Q: What is the target, and where does the binder sit?

A: It is a putative bacterial tRNA (cytidine(34)-2'-O)-methyltransferase. The binder, a nanobody, is modelled against one of its strands and the nearby helices and loops. All structures and outcomes here are computed predictions, with no experiment to confirm them.

Q: Here are the sequences, numbered sequentially rather than by an antibody scheme.

Target: MALNIALIQPQIPPNTGSIARLCVATDTPLHLIEPLGFSIADAEVRRAGLDYWDRLDLWVHPDWFAFRDAMNRGRCLYFSAKATESYLNAPYRSNSCLVFGSETEGMPLRILEKHPDQCFTIPMTGPVRSLNLANAVSIVLYEALRQTGRESAAGSQESASSGDLLQTPDS

Starting nanobody: QLQLVESGGGLVQAGGSMRLSCAASGFSLILAMGWHRQAPGKQRELVAKIEGGSIDYDDSVKGRFTISRDNTKNTVYLQMNSLKVEDTAVYYCAALDKKGNIKRYYWGQGTQVTVSS

Computed backbone of the complex, before any changes:
């Protein structure tokens, strides 16, 4: 298990609630990077995750730099409508952290500029600018699960490690 | 009110020793405490941590630095021996707290350690 989801400054409670339920269903740690557009106690966030909330491995970080300093940056993959490389071609590992921007501002430009080789997009052929955040997370998470689960099929050993945020940095 | 307060930093000659302290107050359940450092122009990096019974050190300080924790005072210490100029940095105390289901990192203000040749 060991894949992680990180949301930069999520703004819309139902989106985060749906993502939280997805994370519980897949044993995926969820990282929220403040400021949030809502309180964690917000009823819409908790309603979406009601039956599973106590099982959510939830991490809250005061800003991007606190998350970056605590996380193994070498394992972060960034997803943005502004990127050009397909999410299908991302180098998923069993311990990858899948990072998504906010509903309102998307992925910060500084991240796209600093990490251009680690930014990926979900291709869209229709006339919309971007996907709903919860839908984007679901699509990418299940592709990551498909690619990493398939690599382990013949002699698999489940990954036990999610990032310990006080671990030695490897970036 | 949650606080991490570092103390003990300052100027020291190469080869010298220094002890840092970090007192935590107002926390619910501290899962881990440790020290990170940030040298000029570099990213913040882990130096040492205690999580439960486990202690981890960065390779660059192993054998020279010792981390310890006094759980009765919620205080973590970093004893730094055989200091080198490259140990010069701002040292930050960090704590991993858990409140209900939510895990949060907290950082202190940092204390400057300067090692002169």
């Amino acid at each position: 298990m060991a894949l992680n989801i990180a949301l930069i400054q999520p703004q819309i409670p139902p989106n985060t609630g749906s993502i939280a339920r997805l994370c519980v269903a897949t044993d995926t740690p969820l990282h929220l990077i403040e400021p949030l557009g809502f309180s964690i106690a917000d009823a819409e966030v908790r309603r979406a995750g009601l039956d599973y909330w106590d099982r959510l491995d939830l991490w809250v970080h005061p800003d991007w730099f606190a998350f970056r300093d605590a996380m193994n940056r070498g394992r972060c993959l960034y997803f943005s409508a502004k990127a050009t490389e397909s999410y299908l071609n991302a180098p998923y590992r069993s311990n990858s952290c899948l990072v998504f921007g906010s509903e309102t501002e998307g992925m910060p430009l500084r991240i796209l500029e600093k990490h251009p080789d680690q930014c990926f997009t979900i291709p869209m052929t229709g006339p919309v600018r971007s996907l709903n955040l919860a839908n984007a997370v679901s699509i990418v998470l299940y592709e990551a699960l498909r690619q990493t689960g398939r690599e382990s099929a013949a002699g698999s050993q489940e990954s036990a490690s999610s990032g310990d945020l006080l671990q030695t940095p490897d970036s | 009110q949650l606080q991490l307060v570092e103390s003990g930093g300052g100027l020291v000659q190469a080869g010298g020793s220094m002890r840092l302290s970090c007192a935590a107050s107002g926390f619910s359940l501290i899962l881990a405490m440790g020290w990170h450092r940030q040298a000029p122009g570099k990213q913040r990096e882990l130096v040492a941590k205690i999580e439960g019974g486990s202690i981890d050190y960065d390779d660059s300080v192993k054998g020279r630095f010792t981390i310890s924790r006094d759980n009765t005072k919620n205080t973590v210490y970093l004893q730094m021996n055989s200091l080198k100029v490259e140990d010069t940095a701002v040292y930050y105390c960090a704590a991993l707290d858990k409140k209900g289901n939510i895990k949060r990192y907290y950082w202190g203000q940092g204390t400057q350690v300067t090692v002169s040749s």

Each variant is compared with the best so far, the parent sequence. What does the swap K49L in the binder's CDR2 do?

A: It ranks lower. K49 only grazes target L166, and with leucine the nanobody cannot be placed reliably. So faint a contact does not explain the loss.

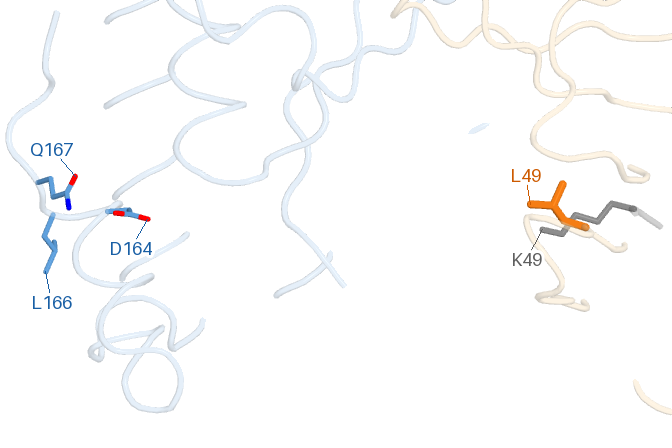
K49L near target D164, L166 and Q167, with the old side chain gray, the new one orange and target residues blue. Here and below, any dashes link polar atoms that lie close in one sampled model; only those that persist from model to model count as bonds in the text.

Q: What about L96M, in CDR3?

A: That is a predicted gain, and it joins the parent sequence. Both side chains rest against target W59, but the pose shifts, perhaps because flexible methionine fits the ring differently. Binder H36 gains a hydrogen bond to target D69, binder Q43 meets target F65, and binder N101 pairs backbones with target L58. Binder R44 gives up its salt bridge and packing with target D69, and binder I102 leaves target I40.

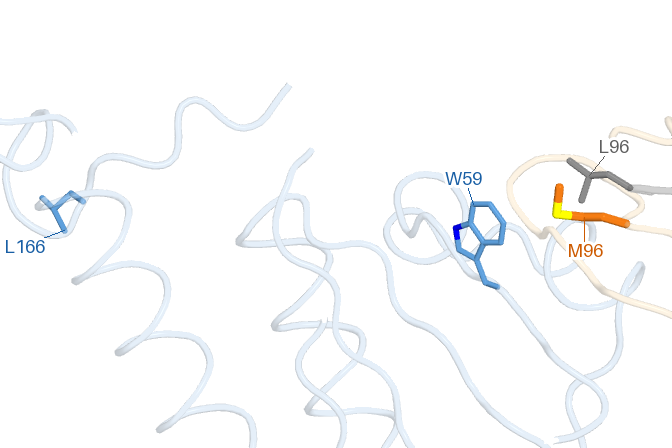
L96M with target W59 and L166.

Q: And N101T, further along CDR3?

A: A large predicted loss. Besides pairing with target L58, N101 hydrogen-bonds to the backbone of target W53 and L56 and lies against D54. Threonine yields no trustworthy pose; its shorter, branched side chain probably cannot replace the amide's bonds.

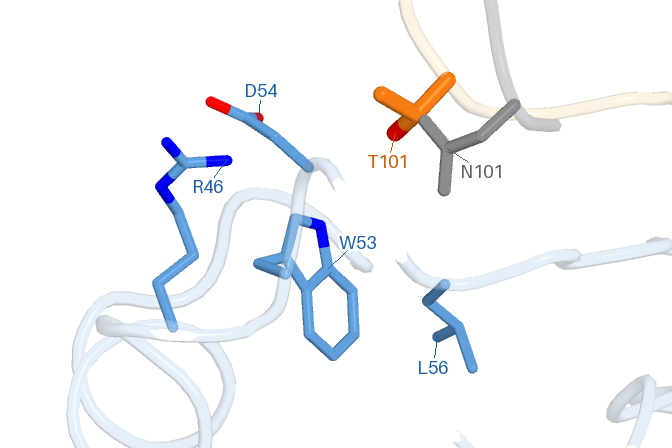
N101T with target R46, W53, D54 and L56.

Q: How does Y105D in CDR3 fare?

A: It is expected to reduce affinity. Aspartate keeps the backbone bond to target V60 and adds a hydrogen bond to H61, but loses the ring's packing on target P62 and A66. The pose moves, and the losses elsewhere include binder W107's bond to target D63. A new polar contact seems poor compensation for the aromatic surface.

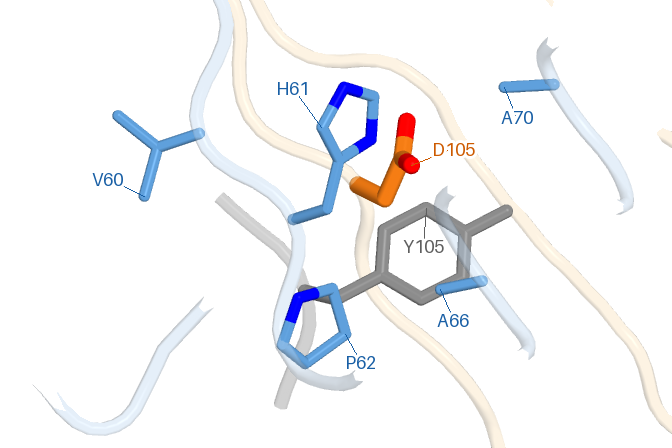
Y105D with target V60, H61, P62 and A66.

Q: What happens with K49R in CDR2?

A: It ranks higher and is carried forward. Lysine only brushes target D69 in this parent sequence, whereas arginine forms a salt bridge with it, plausibly through its longer reach. Binder Y105 also gains a hydrogen bond to that aspartate.

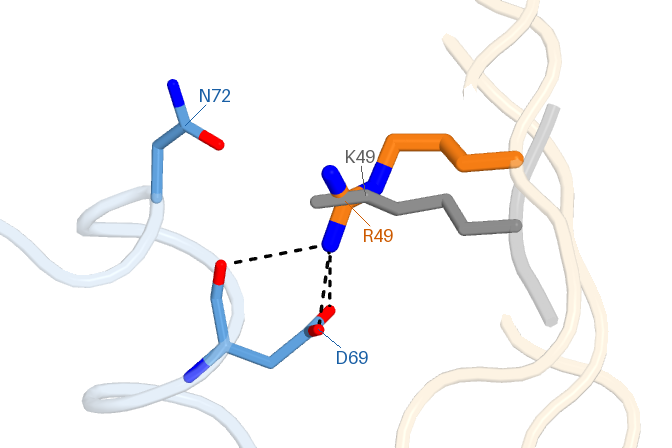
K49R with target D69 and N72.

Q: Suppose M96L now restores leucine in CDR3?

A: The variant ranks far lower. Either residue touches target W59, but binder Y105 loses its bond to target D69. Branched leucine may seat the loop less well, though the contacts hardly account for so large a drop.

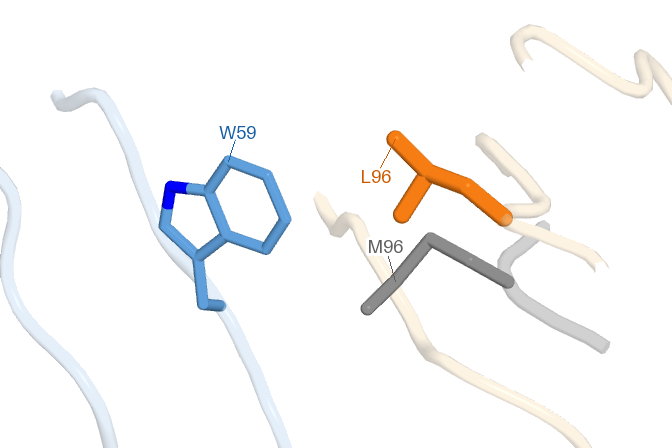
M96L beside target W59.

Q: What about D58W in CDR2 together with R104E in CDR3?

A: The pair brings a large predicted loss, with no dependable pose. Binder D58 has no consistent target contact, while R104 forms a salt bridge with target E34 and leans on V60. Glutamate would probably repel E34, but the swaps' effects cannot be separated.

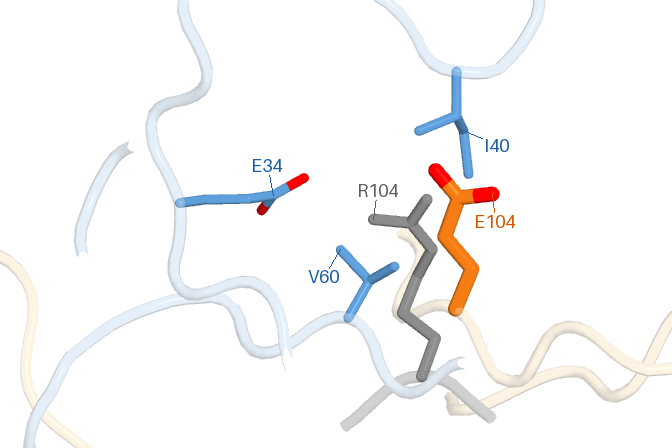
R104E with target E34, I40 and V60.

Q: And R104L alone?

A: It is expected to reduce affinity sharply. Leucine preserves the contact with target V60 but cannot pair with E34, which suggests that the charge matters and packing alone is insufficient.

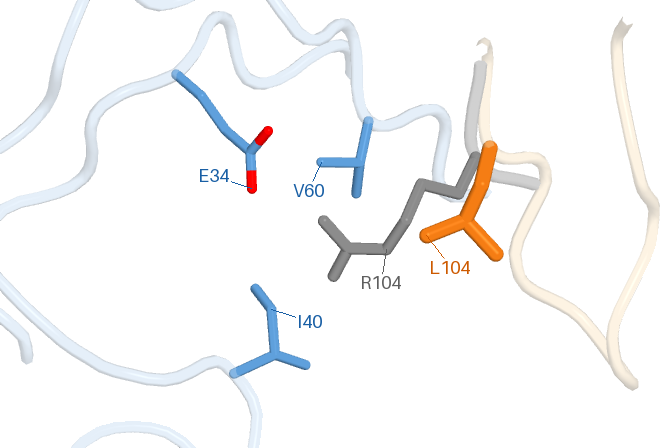
R104L with target E34, I40 and V60.

Q: How do R49I in CDR2 and I102L in CDR3 do together?

A: They rank far lower. In the parent sequence, R49 bridges to target D69 and I102 sits against target L58; the variant has no reliable placement. Losing the charge or changing the branching could each be responsible.

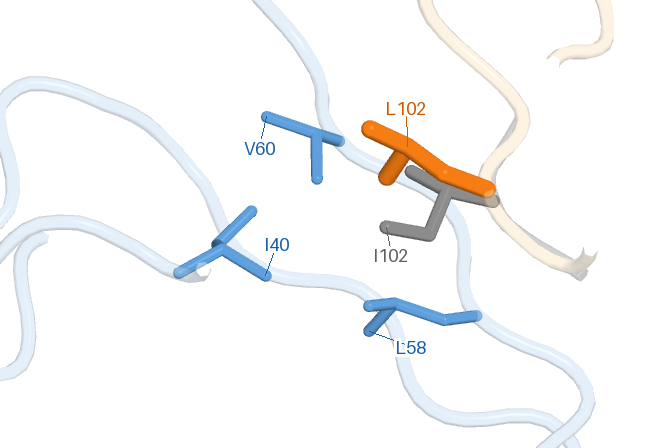
I102L with target I40, L58 and V60.

Q: What about A32S in CDR1 with R49K in CDR2?

A: This is a predicted gain, and both enter the parent sequence. Neither alanine nor serine at binder position 32 touches the target steadily. Lysine now retains the salt bridge to target D69, binder Y105 adds packing on D69, and binder W107 reaches target F65. Since arginine outranks lysine in the earlier background, serine may help indirectly, but no variant isolates it.

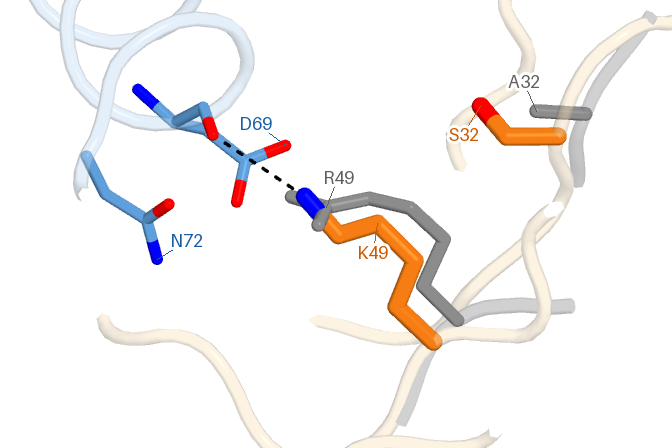
R49K and A32S with target D69 and N72.

Q: What follows from K49V in CDR2 plus N101F in CDR3?

A: A large predicted loss, and the pose becomes uncertain. Valine cannot form lysine's salt bridge to target D69, and phenylalanine has no amide to offer the backbone of target W53 and L56. Either could contribute.

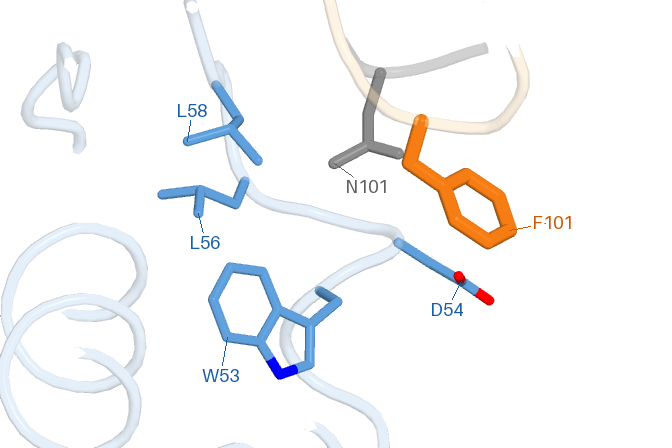
N101F with target W53, D54, L56 and L58.

Q: And K98L, in CDR3?

A: It ranks lower. Neither residue makes a lasting target contact, yet binder Y105 and W107 lose their packing on target D69 and F65, respectively. The effect is presumably indirect, perhaps through loop shape.

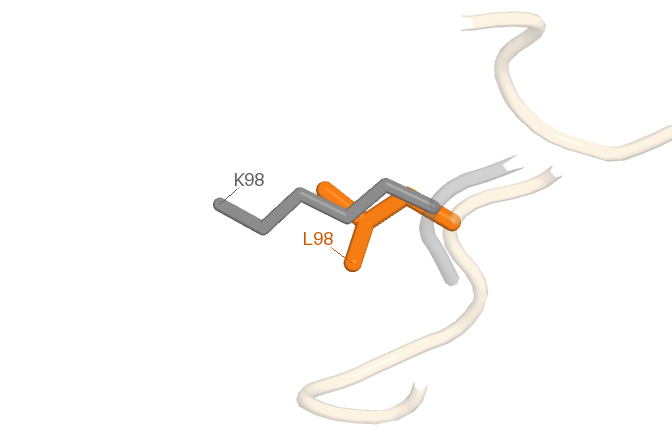
K98L, with no target residue close enough to be drawn.

Q: What does N101I in CDR3 do?

A: It is expected to reduce affinity greatly. Isoleucine lies against target W53 and L58, but asparagine's hydrogen bonds disappear. The pose shifts, and despite some new packing, binder H36 leaves target D69 and binder Y105 loses its backbone bond to target V60. Hydrophobic contact apparently cannot replace this polar anchor.

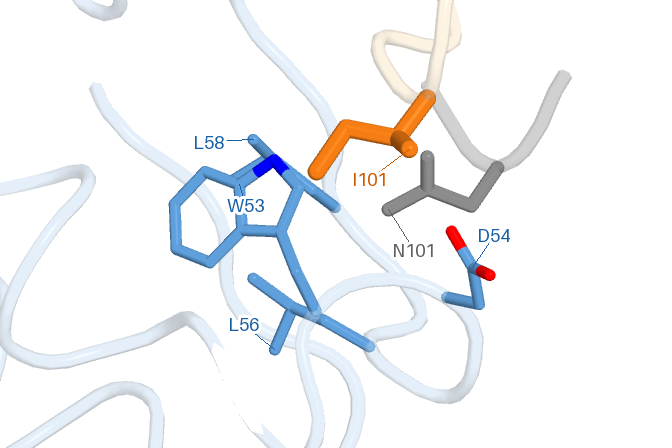
N101I with target W53, D54, L56 and L58.

Q: How about R104I in the same loop?

A: That ranks far lower, and no convincing pose emerges. Isoleucine cannot reproduce arginine's salt bridge to target E34, a likely problem for leucine and glutamate here too.

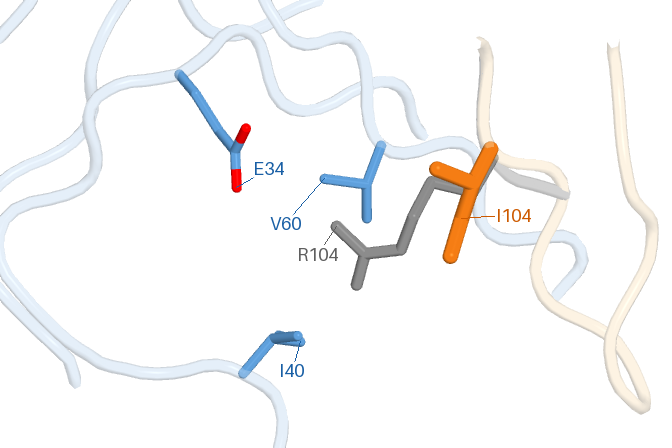
R104I with target E34, I40 and V60.

Q: And I102F, also in CDR3?

A: A predicted loss. Phenylalanine keeps the contact with target L58 and extends to V60. However, neighbouring binder N101 trades its bond to the backbone of target W53 for one to D54 and stops packing on D54, while binder H36 loses its bond to target D69. The larger ring may disturb these polar contacts.

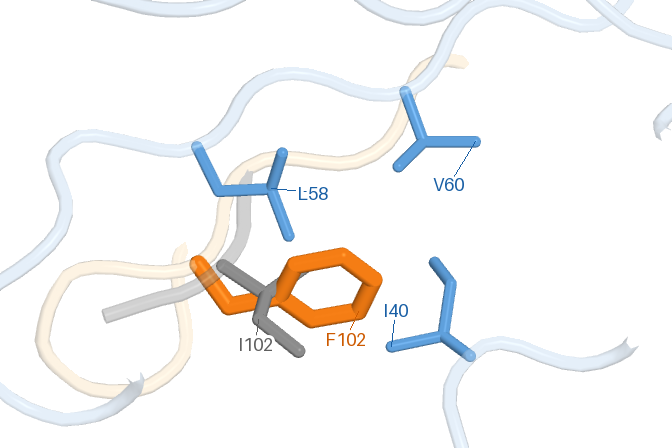
I102F with target I40, L58 and V60.

Q: What does K103R do, next door?

A: It ranks about the same, so the parent sequence keeps lysine. Both residues form a salt bridge with target D57, lie against W59 and pair backbones with L58 and V60. Either long, positive side chain seems to serve.

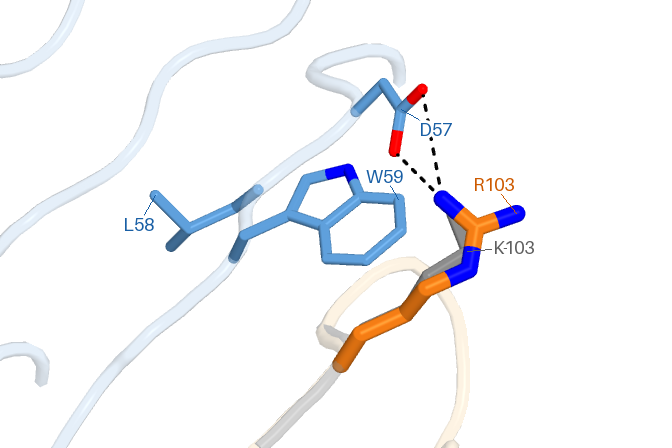
K103R with target D57, L58 and W59.

Q: And K49Y in CDR2 combined with K103V in CDR3?

A: Together they give a large predicted loss. Tyrosine makes no stable target contact, while valine keeps the backbone pairing and the contact with target W59. The salt bridges to target D69 and D57 vanish, as does binder Y105's packing on D69. Lost charge pairing is a likely cause, though each swap's share is unknown.

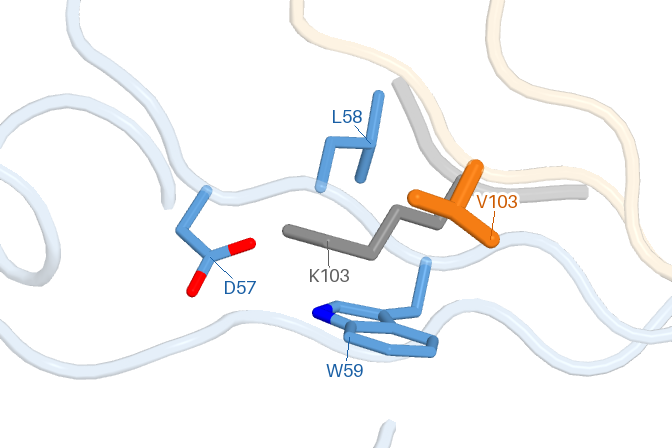
K103V with target D57, L58 and W59.

Q: Which design ranks highest overall?

A: The one carrying A32S and L96M, with binder position 49 back at lysine. It ranks far higher than the start, and its interface is predicted with confidence.

Final nanobody: QLQLVESGGGLVQAGGSMRLSCAASGFSLILSMGWHRQAPGKQRELVAKIEGGSIDYDDSVKGRFTISRDNTKNTVYLQMNSLKVEDTAVYYCAAMDKKGNIKRYYWGQGTQVTVSS

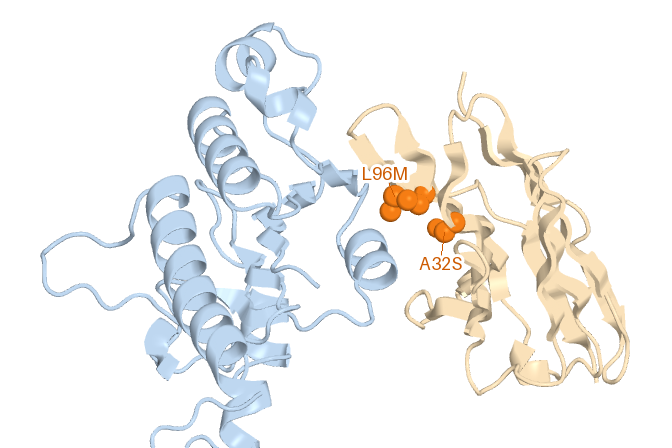
The whole final complex, with the target pale blue, the binder pale orange and side chains that differ from the start as orange spheres.

Q: So what does this target want from a binder?

A: The predictions favor a CDR3 that pairs its backbone with the target strand at L58 and V60, using binder positions 101, 103 and 105. Around that pairing, they favor positive side chains facing the target's acids: lysine or arginine at 49 for D69, either at 103 for D57, and arginine at 104 for E34.

They also prefer asparagine at binder 101 for the backbone of target W53 and L56, methionine over leucine at 96 against target W59, isoleucine over phenylalanine at 102 against target L58, and tyrosine at 105 across target P62, A66 and D69. From the binder's framework, H36 bonds to target D69, and R44 and W107 meet target F65, although no swap tests these positions.

The changes to avoid, by these predictions, are trading salt bridges or the asparagine's hydrogen bonds for hydrophobic surface, and assuming that a loop residue without target contacts, such as binder K98, is free to change.